Mutating a nanobody against a Pedobacter DUF3892 protein

The target is a DUF3892 domain-containing protein from a Pedobacter species, possibly a single domain of that protein.

Target sequence: MSLIMSRHEIKCIDKSNRTNPNERLEFISGLNGNGTRWRVSQEKAIEGIESGKWEFFIMVNGLEIDIEISIYGHYKILKAKTVVNGLEILLSLPECSY

The binder is a nanobody (VHH) with this starting sequence: QVQLVESGGGLVQPGGSLRLSCVASGFTLSDYDINWFRQAPGKEREFVAGVEPGGGRTYYADSVKGRFTVSRDDAKNTVYLQMNSLKPEDTGVYYCKRIEPDDDLGLWGQGTQVTVSS

This is the structural model for those sequences.
């Protein structure tokens, strides 16, 4: 029996219309190995990370950058572990299209 | 236990309609995208339609656009696939799937057979 946490690349996101970057992320999405698209809310992604079910990362110039949970007021949010020029690089991902 | 159960399949003539149901138990359906897939004999499963959490966007394979409508009733923990103007090429076993970050071991239903034949 395998108890392996699965690790997933975020390919695109859905953002709110709010101006505060800490309030913009709504959903993250990527592809499973069988080609199905997955999509989860920020809240469900955090739940998955905390339960040890999932890890997430983004690709920047061929490098994996881990996604971590951060605290904003009374809420948990997702952020990329590394910041570039003060910018949240998770939010620089394209909006998901259908 | 966590499961999805499809129902509503059957034999129908070309041009007919069917409404499939996918009932979830053991988890809250409203937190997930739910997709429908189908598998014809001798072929791989193919994507048919999907619906975002909270009754958001719906999305469809080109082969079913304009004919099929996916919807959700989160109060009943159920997703529906309304299939109109059915064609013989729509024949297959229809599955619903909870879409989540995982390998091929994600949560599937057992499937319901749809047969379009005169």
């Amino acid at each position: 029996m395998s108890l392996i946490m699965s690790r997933h690349e975020i390919k695109c996101i859905d953002k709110s219309n709010r101006t505060n970057p800490n309030e913009r992320l709504e959903f993250i999405s990527g592809l499973n190995g069988n080609g199905t698209r997955w999509r989860v809310s920020q809240e469900k992604a955090i739940e998955g990370i905390e339960s040890g079910k999932w890890e997430f990362f983004i690709m920047v110039n061929g490098l994996e950058i881990d996604i971590e949970i951060s605290i904003y007021g009374h809420y948990k949010i997702l952020k990329a572990k590394t910041v570039v020029n003060g910018l949240e690089i998770l939010l620089s991902l394209p909006e998901c299209s259908y | 236990q966590v499961q999805l159960v499809e129902s509503g399949g059957g034999l129908v003539q070309p041009g007919g309609s069917l409404r499939l149901s996918c009932v979830a138990s053991g988890f809250t359906l409203s937190d997930y995208d739910i997709n429908w897939f189908r598998q014809a004999p001798g072929k791989e499963r193919e994507f048919v339609a999907g619906v975002e959490p909270g009754g958001g966007r719906t999305y469809y394979a080109d082969s079913v656009k304009g004919r099929f409508t996916v919807s959700r009733d989160d109060a009943k923990n159920t997703v529906y696939l309304q299939m109109n103007s059915l064609k013989p090429e729509d024949t297959g076993v229809y599955y619903c799937k909870r879409i989540e970050p995982d390998d091929d071991l994600g949560l599937w239903g057992q499937g319901t057979q749809v047969t379009v034949s005169s």

The site lies mostly on the target's strands and mixes aromatic residues such as F27, W38 and W54 with basic ones such as R37 and R39. A helix contributes K44, and loops add residues including S97 and Y98. Numbering is sequential along each chain and follows no antibody scheme.

All structures and binding outcomes here are computed predictions, and none comes from an experiment. Each mutant is made from and compared with the baseline, the best design so far.

Q: What does D102->H do in the binder's CDR3? The starting design has no reliably modelled position on the target, so its contacts are unknown.

A: The mutation is predicted to be neutral and is set aside. Trading the acid for an imidazole ring leaves the binder's placement uncertain.

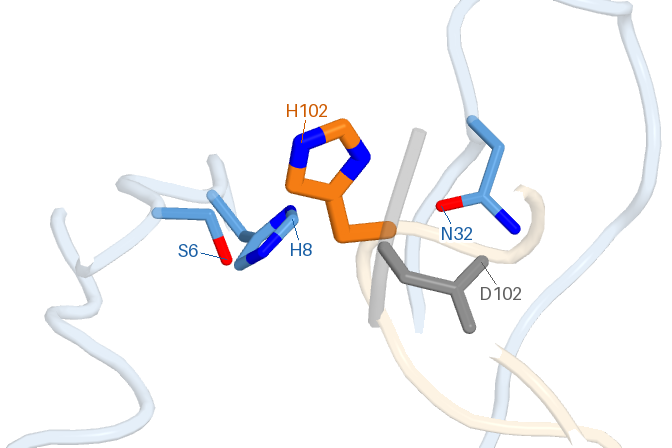
D102->H with target S6, H8 and N32; close-ups show the old side chain in gray, the new in orange and target residues in blue. In every panel, a dashed line is a polar contact in that particular model; a bond that most other predictions lack is treated as absent in the text.

Q: How does P53->E fare, replacing a CDR2 proline whose contacts are also unknown?

A: Predicted binding is about the same, and proline stays. The flexible, negatively charged side chain brings no defined interface.

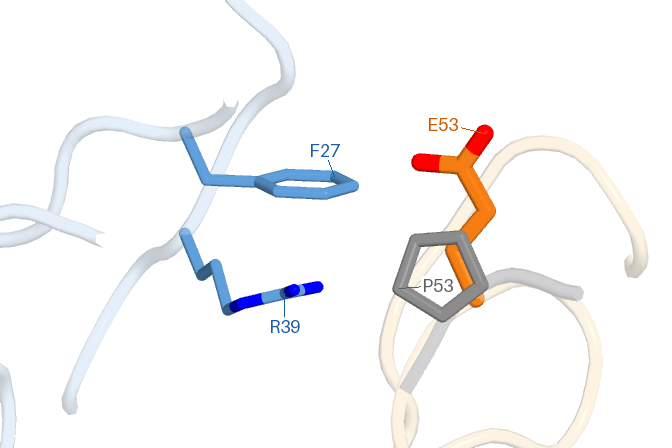
P53->E with target F27 and R39.

Q: What about D102->N, which turns the unplaced CDR3 aspartate into an amide?

A: The mutant performs on a par with the baseline in silico and is not kept. N102 does rest against target S6, with backbone hydrogen bonds to target H8 and N32, but these contacts bring no evident advantage.

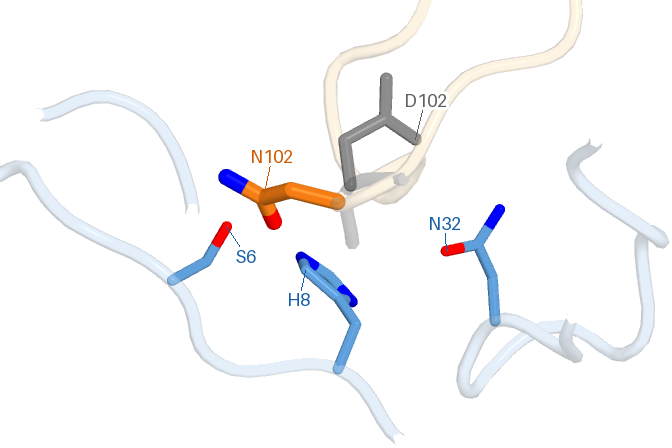
D102->N with target S6, H8 and N32.

Q: What follows from P101->H, at a CDR3 proline with no established partners?

A: It is predicted to impair binding and is dropped. The mutant cannot be placed reliably either, so contacts offer no explanation, though losing proline may loosen the loop.

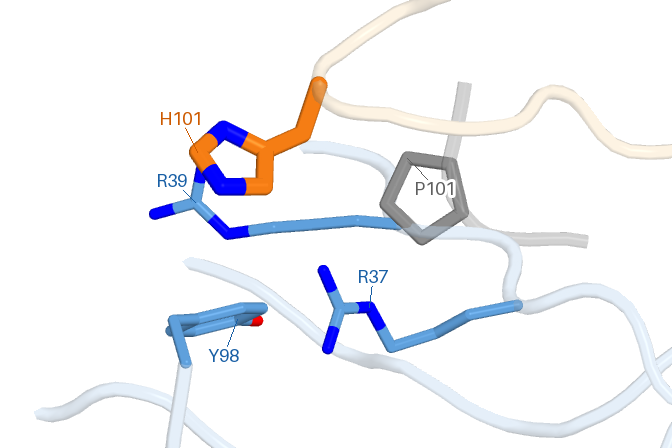
P101->H with target R37, R39 and Y98, the old binder laid onto the new pose.

Q: What happens with D33->F, which swaps a CDR1 acid of unknown contacts for an aromatic ring?

A: The mutant is predicted to bind far more tightly and becomes the baseline. The binder now has a defined position, with F33 against target R37, W38, R39 and Y98. The ring probably suits this patch because both aromatic groups and arginines offer broad surfaces to pack against.

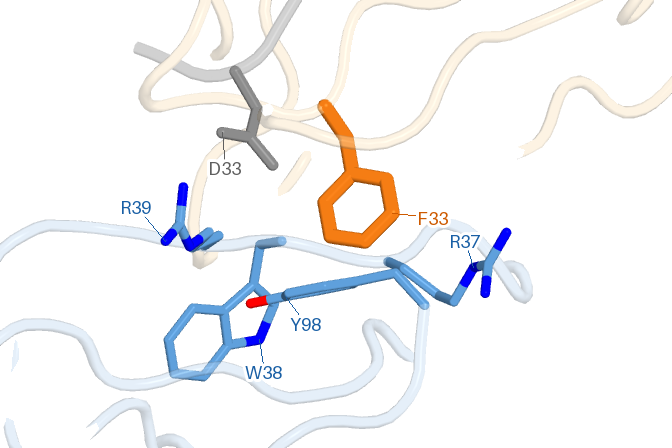
D33->F with target R37, W38, R39 and Y98.

Q: How do R57->K and P101->L fare together? In CDR2, R57 hydrogen-bonds to the backbone of target Y98. P101 nestles among target H8, W38, V40, W54 and F56, with a backbone hydrogen bond to W54.

A: The pair is predicted to be strongly deleterious and is discarded. The binder loses its defined position. Leucine may fit the aromatic cluster poorly, or lysine may miss arginine's hydrogen bond; the effects cannot be separated.

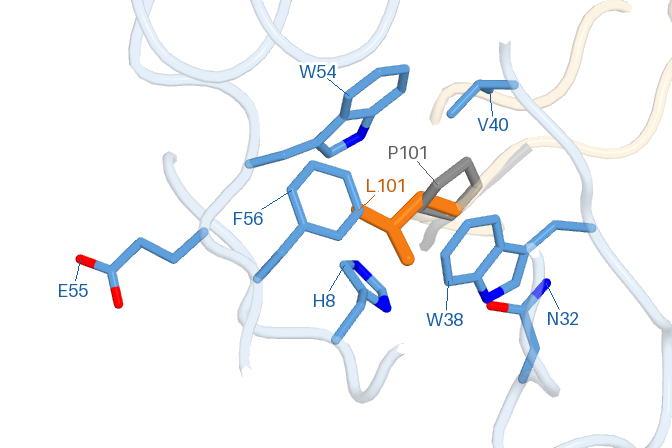
P101->L with target residues including H8, W38, V40, W54 and F56, the mutant laid onto the earlier design's pose.

Q: And E100->Y with P101->I? Next to the proline in that cluster, binder E100 makes a backbone hydrogen bond to target N32 and a salt bridge with target K53.

A: By the model, this mutant is far less likely to bind, so the baseline stands. No dependable interface remains. Lost charge pairing, added bulk or a reshaped CDR3 could each be responsible.

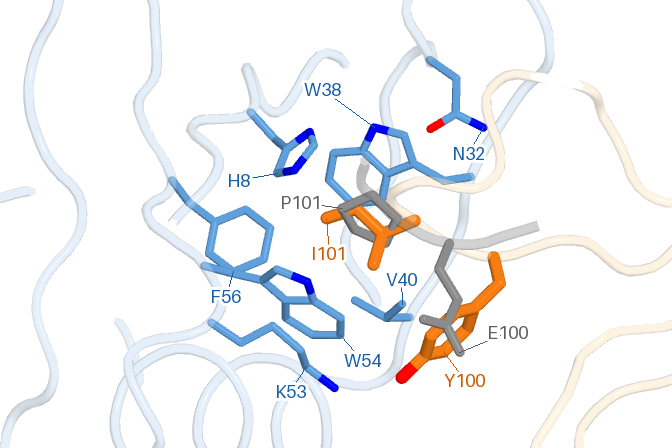
P101->I and E100->Y with target H8, N32, W38, V40, K53, W54 and F56.

Q: What does G55->R do at a CDR2 glycine with no lasting target contact?

A: It is predicted to improve binding and joins the baseline. R55 lies against target Y98 and hydrogen-bonds to the backbone of target S97. Binder E52 shifts its packing from target Y98 to R37, while binder D102 loses a backbone hydrogen bond to target H8. Arginine's reach probably helps by extending the interface along the target's tail.

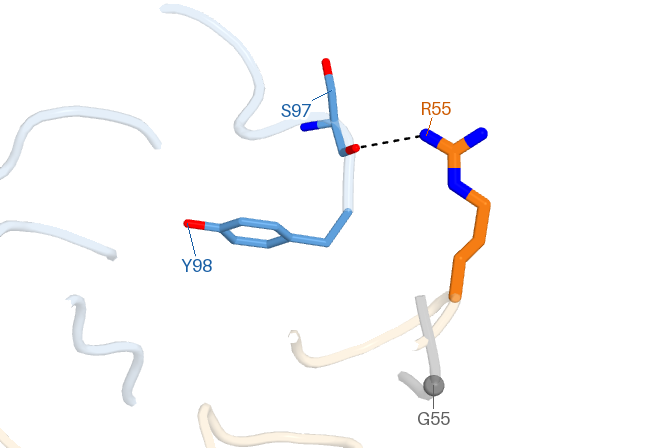
G55->R with target S97 and Y98.

Q: What about G54->L, at the neighboring glycine that only grazes target R39 and Y98?

A: Predicted binding hardly changes, and glycine stays. L54 packs against both residues, and binder D31 gains a salt bridge with target R39. Why the added contacts bring no benefit is unclear.

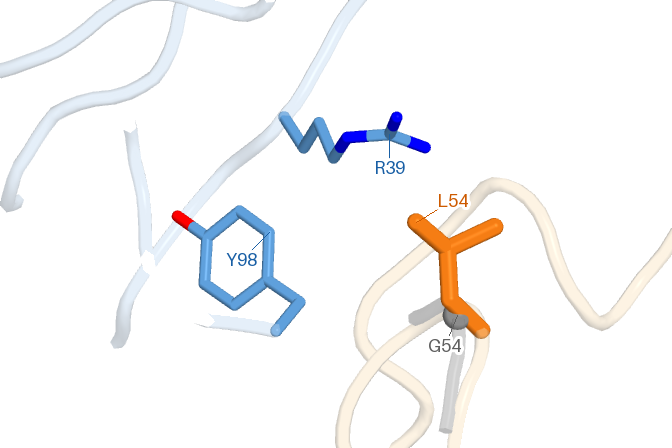
G54->L with target R39 and Y98.

Q: How does Y32->D fare in CDR1, where the tyrosine lightly brushes target R39 and K44?

A: It underperforms by a wide margin in silico and is not kept. D32 forms a salt bridge with target K44, and the binder shifts. Binder F33 and E52 gain target F27, and binder F47 meets target Y98. However, F33 leaves target R37, and binder D31 loses its packing with target F27 and its backbone hydrogen bond to target R39. The rearrangement seems to cost more than it returns.

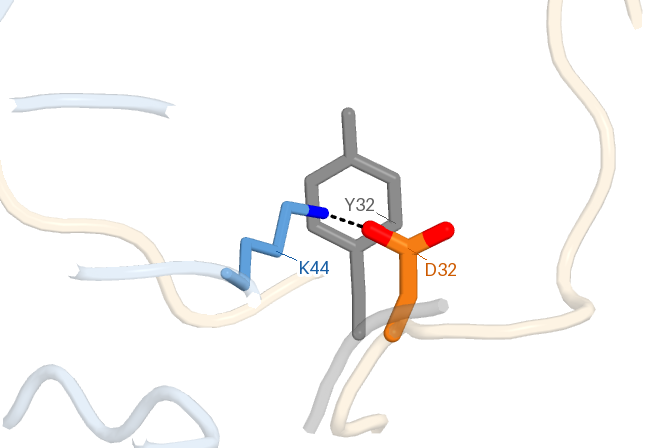
Y32->D with target K44, the old binder laid onto the new pose.

Q: What comes of L29->V, at a CDR1 leucine without a consistent target contact?

A: The mutation is predicted to be neutral, leaving the baseline unchanged. The smaller valine finds no regular partner either, and binder L105 loses contact with target K53 at no apparent cost.

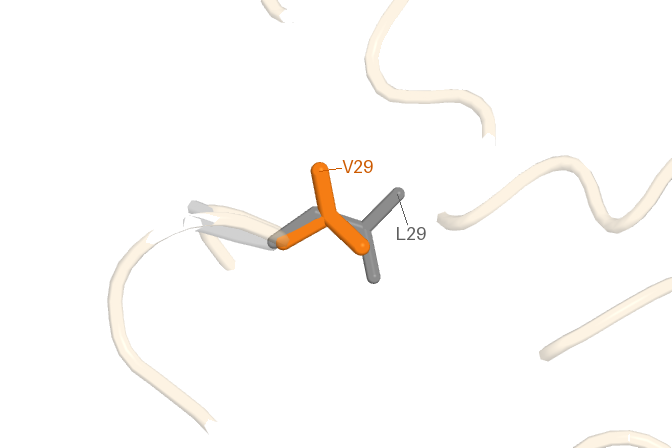
L29->V, with no target residue close enough to be drawn.

Q: What if N35->A accompanies P101->M? In CDR1, N35 just reaches target T36, while P101 occupies the target's aromatic cluster.

A: Binding is predicted to be much weaker, and both are dropped. The model no longer settles on a placement. Flexible methionine may be a poor substitute for proline's compact ring, although N35->A could contribute.

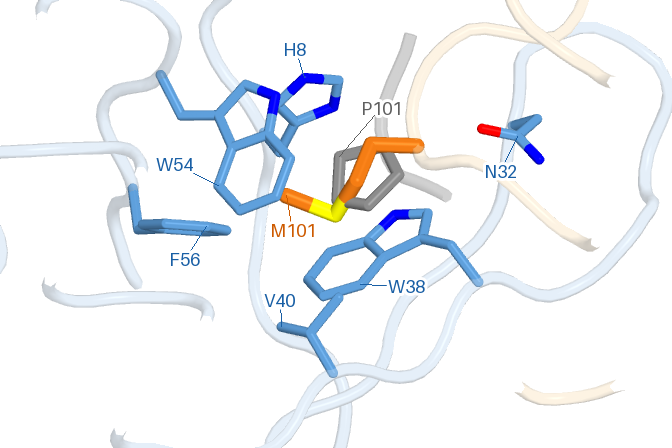
P101->M with target H8, N32, W38, V40, W54 and F56.

Q: What does D102->S do, now that this aspartate rests on target S6 and makes a backbone hydrogen bond to target N32?

A: The mutant underperforms in silico, so aspartate stays. Serine keeps the hydrogen bond but loses the S6 packing. Binder R55 also lets go of target S97 and Y98, and binder L105 of target K53. The shorter side chain may support this edge of the interface less well.

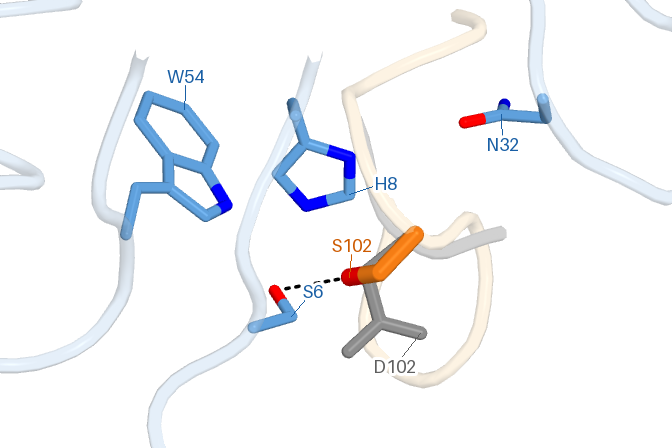
D102->S with target S6, H8, N32 and W54.

Q: How about P53->F, where the CDR2 proline now sits against target R39 and Y98?

A: It is predicted to impair binding severely and is discarded. The binder's position becomes uncertain. With the interface formed, a large ring may crowd this spot, or the loop may need proline's rigidity.

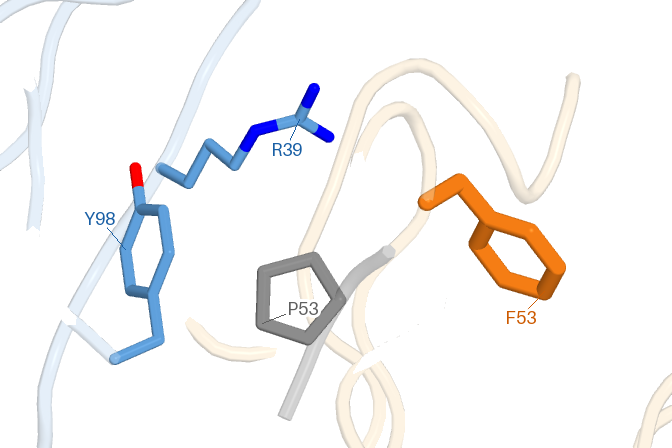
P53->F with target R39 and Y98.

Q: What happens when Y32->D is paired with G54->L? Both old residues skim target R39, with Y32 also near target K44 and G54 near target Y98.

A: The mutant is far less likely to bind, by the model, and is set aside. D32 again pairs with target K44, while L54 has no stable contact. Binder D31 loses target F27, and binder R55 loses target S97 and Y98. The salt bridge may draw the loops away from more useful contacts.

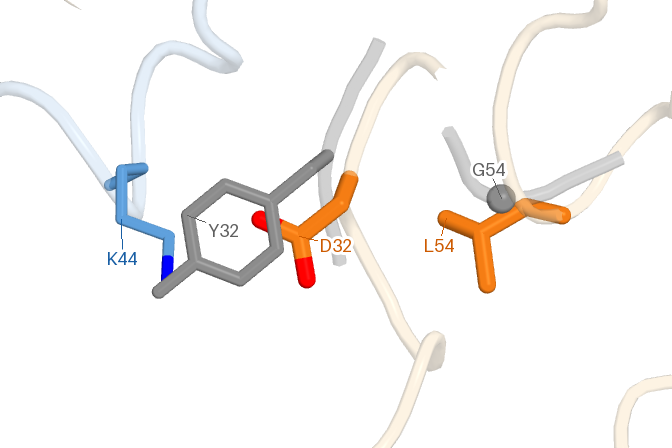
Y32->D and G54->L with target K44, the old binder laid onto the new pose.

Q: What happens when Y32->D is paired with L29->V? Binder L29 has no regular target partner, and Y32 only skims target R39 and K44.

A: The pair outperforms the baseline in silico, and both mutations are carried forward. V29 makes no lasting contact, and D32 grazes target R39 without the K44 salt bridge. Binder E52 regains target Y98, while binder L105 loses target K53. Alone, L29->V is predicted to be neutral and Y32->D strongly deleterious, so the gain belongs to the combination. Valine may reshape CDR1 to accommodate aspartate, but the contacts do not establish this.

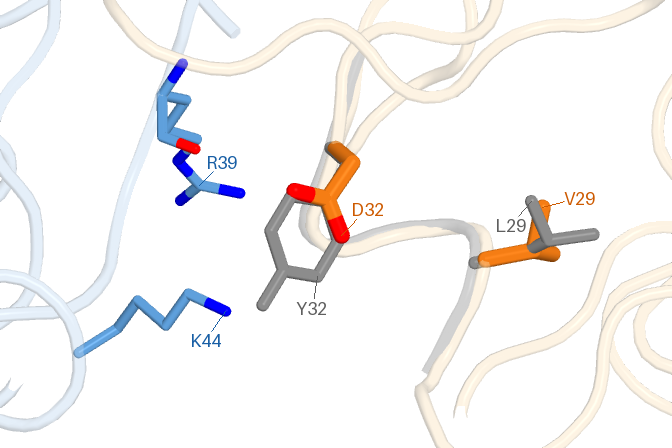
Y32->D and L29->V with target R39 and K44.

Q: What does R98->Q do, at a CDR3 arginine close to the like charge of target K44?

A: Predicted binding stays about level, and arginine is retained. Glutamine makes only glancing contact with K44, and the result suggests that the repulsion it removes is minor.

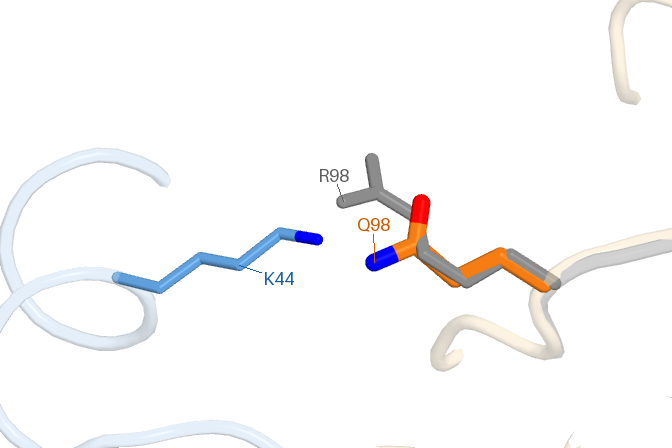
R98->Q with target K44.

Q: How do F33->L and P53->Y fare together? Binder F33 lies against target R37, W38, R39 and Y98, and P53 shares R39 and Y98.

A: The mutant is predicted to bind far more weakly and is dropped. L33 keeps only target R37, and Y53 trades its packing for a backbone hydrogen bond to target R39. Binder D31 loses target F27 and R39. Binder E52 moves from target R37 to R39 and nears the like-charged target D14, which binder R55 now touches. Lost aromatic surface and crowding in CDR2 may both contribute.

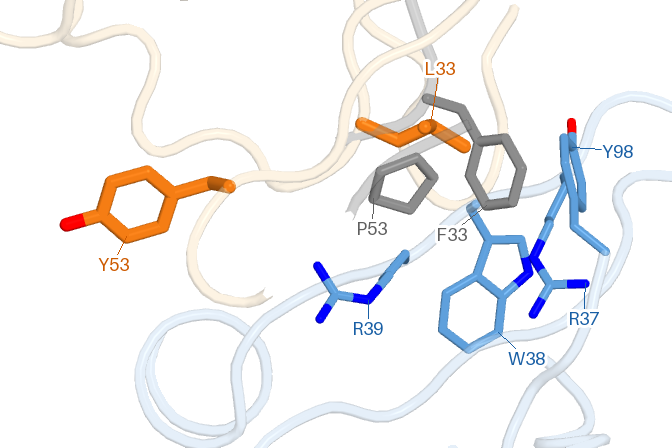
F33->L and P53->Y with target R37, W38, R39 and Y98.

The best design overall carries L29->V, Y32->D, D33->F and G55->R. It is predicted to bind far more tightly than the start, through a confidently modelled interface.

Final sequence: QVQLVESGGGLVQPGGSLRLSCVASGFTVSDDFINWFRQAPGKEREFVAGVEPGRGRTYYADSVKGRFTVSRDDAKNTVYLQMNSLKPEDTGVYYCKRIEPDDDLGLWGQGTQVTVSS

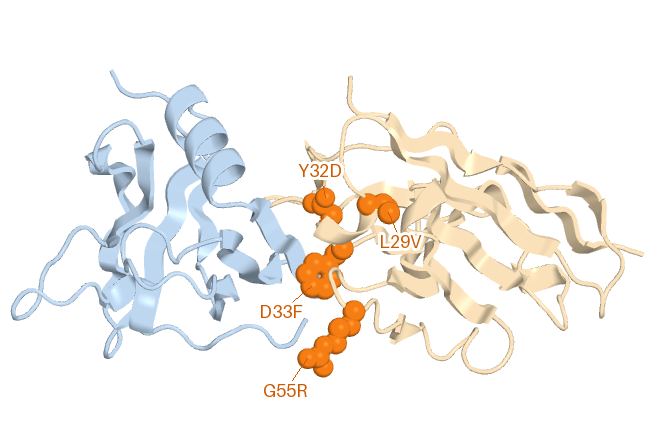
The whole final complex, with the target in pale blue, the binder in pale orange and side chains that differ from the start as orange spheres.

Against this target, the predictions favor an aromatic ring at binder position 33, lying against target R37, W38, R39 and Y98. CDR2 surrounds the same patch, with a compact proline at 53, a long arginine at 55 reaching target Y98, and E52 forming a salt bridge with target R37. Binder R57 hydrogen-bonds to the backbone of target S97, and binder D31 engages target F27 and R39.

In CDR3, the predictions favor keeping proline at 101 among target H8, W38, V40, W54 and F56, and aspartate over serine at 102 beside target S6. Binder I99 packs along target T36, R37 and W38, and binder E100 ends up paired with target K44. The roles of binder D31, E52 and I99 rest on modelled contacts alone, since they are never mutated.

The predictions argue against bulky aromatics at binder position 53 and against replacing P101, although most mutants at 101 carry a second mutation. Extra packing at binder position 54 and removing the charge at 98 offer no computed gain. Aspartate at binder position 32 is favored only alongside valine at 29, so those mutations are best treated as a unit.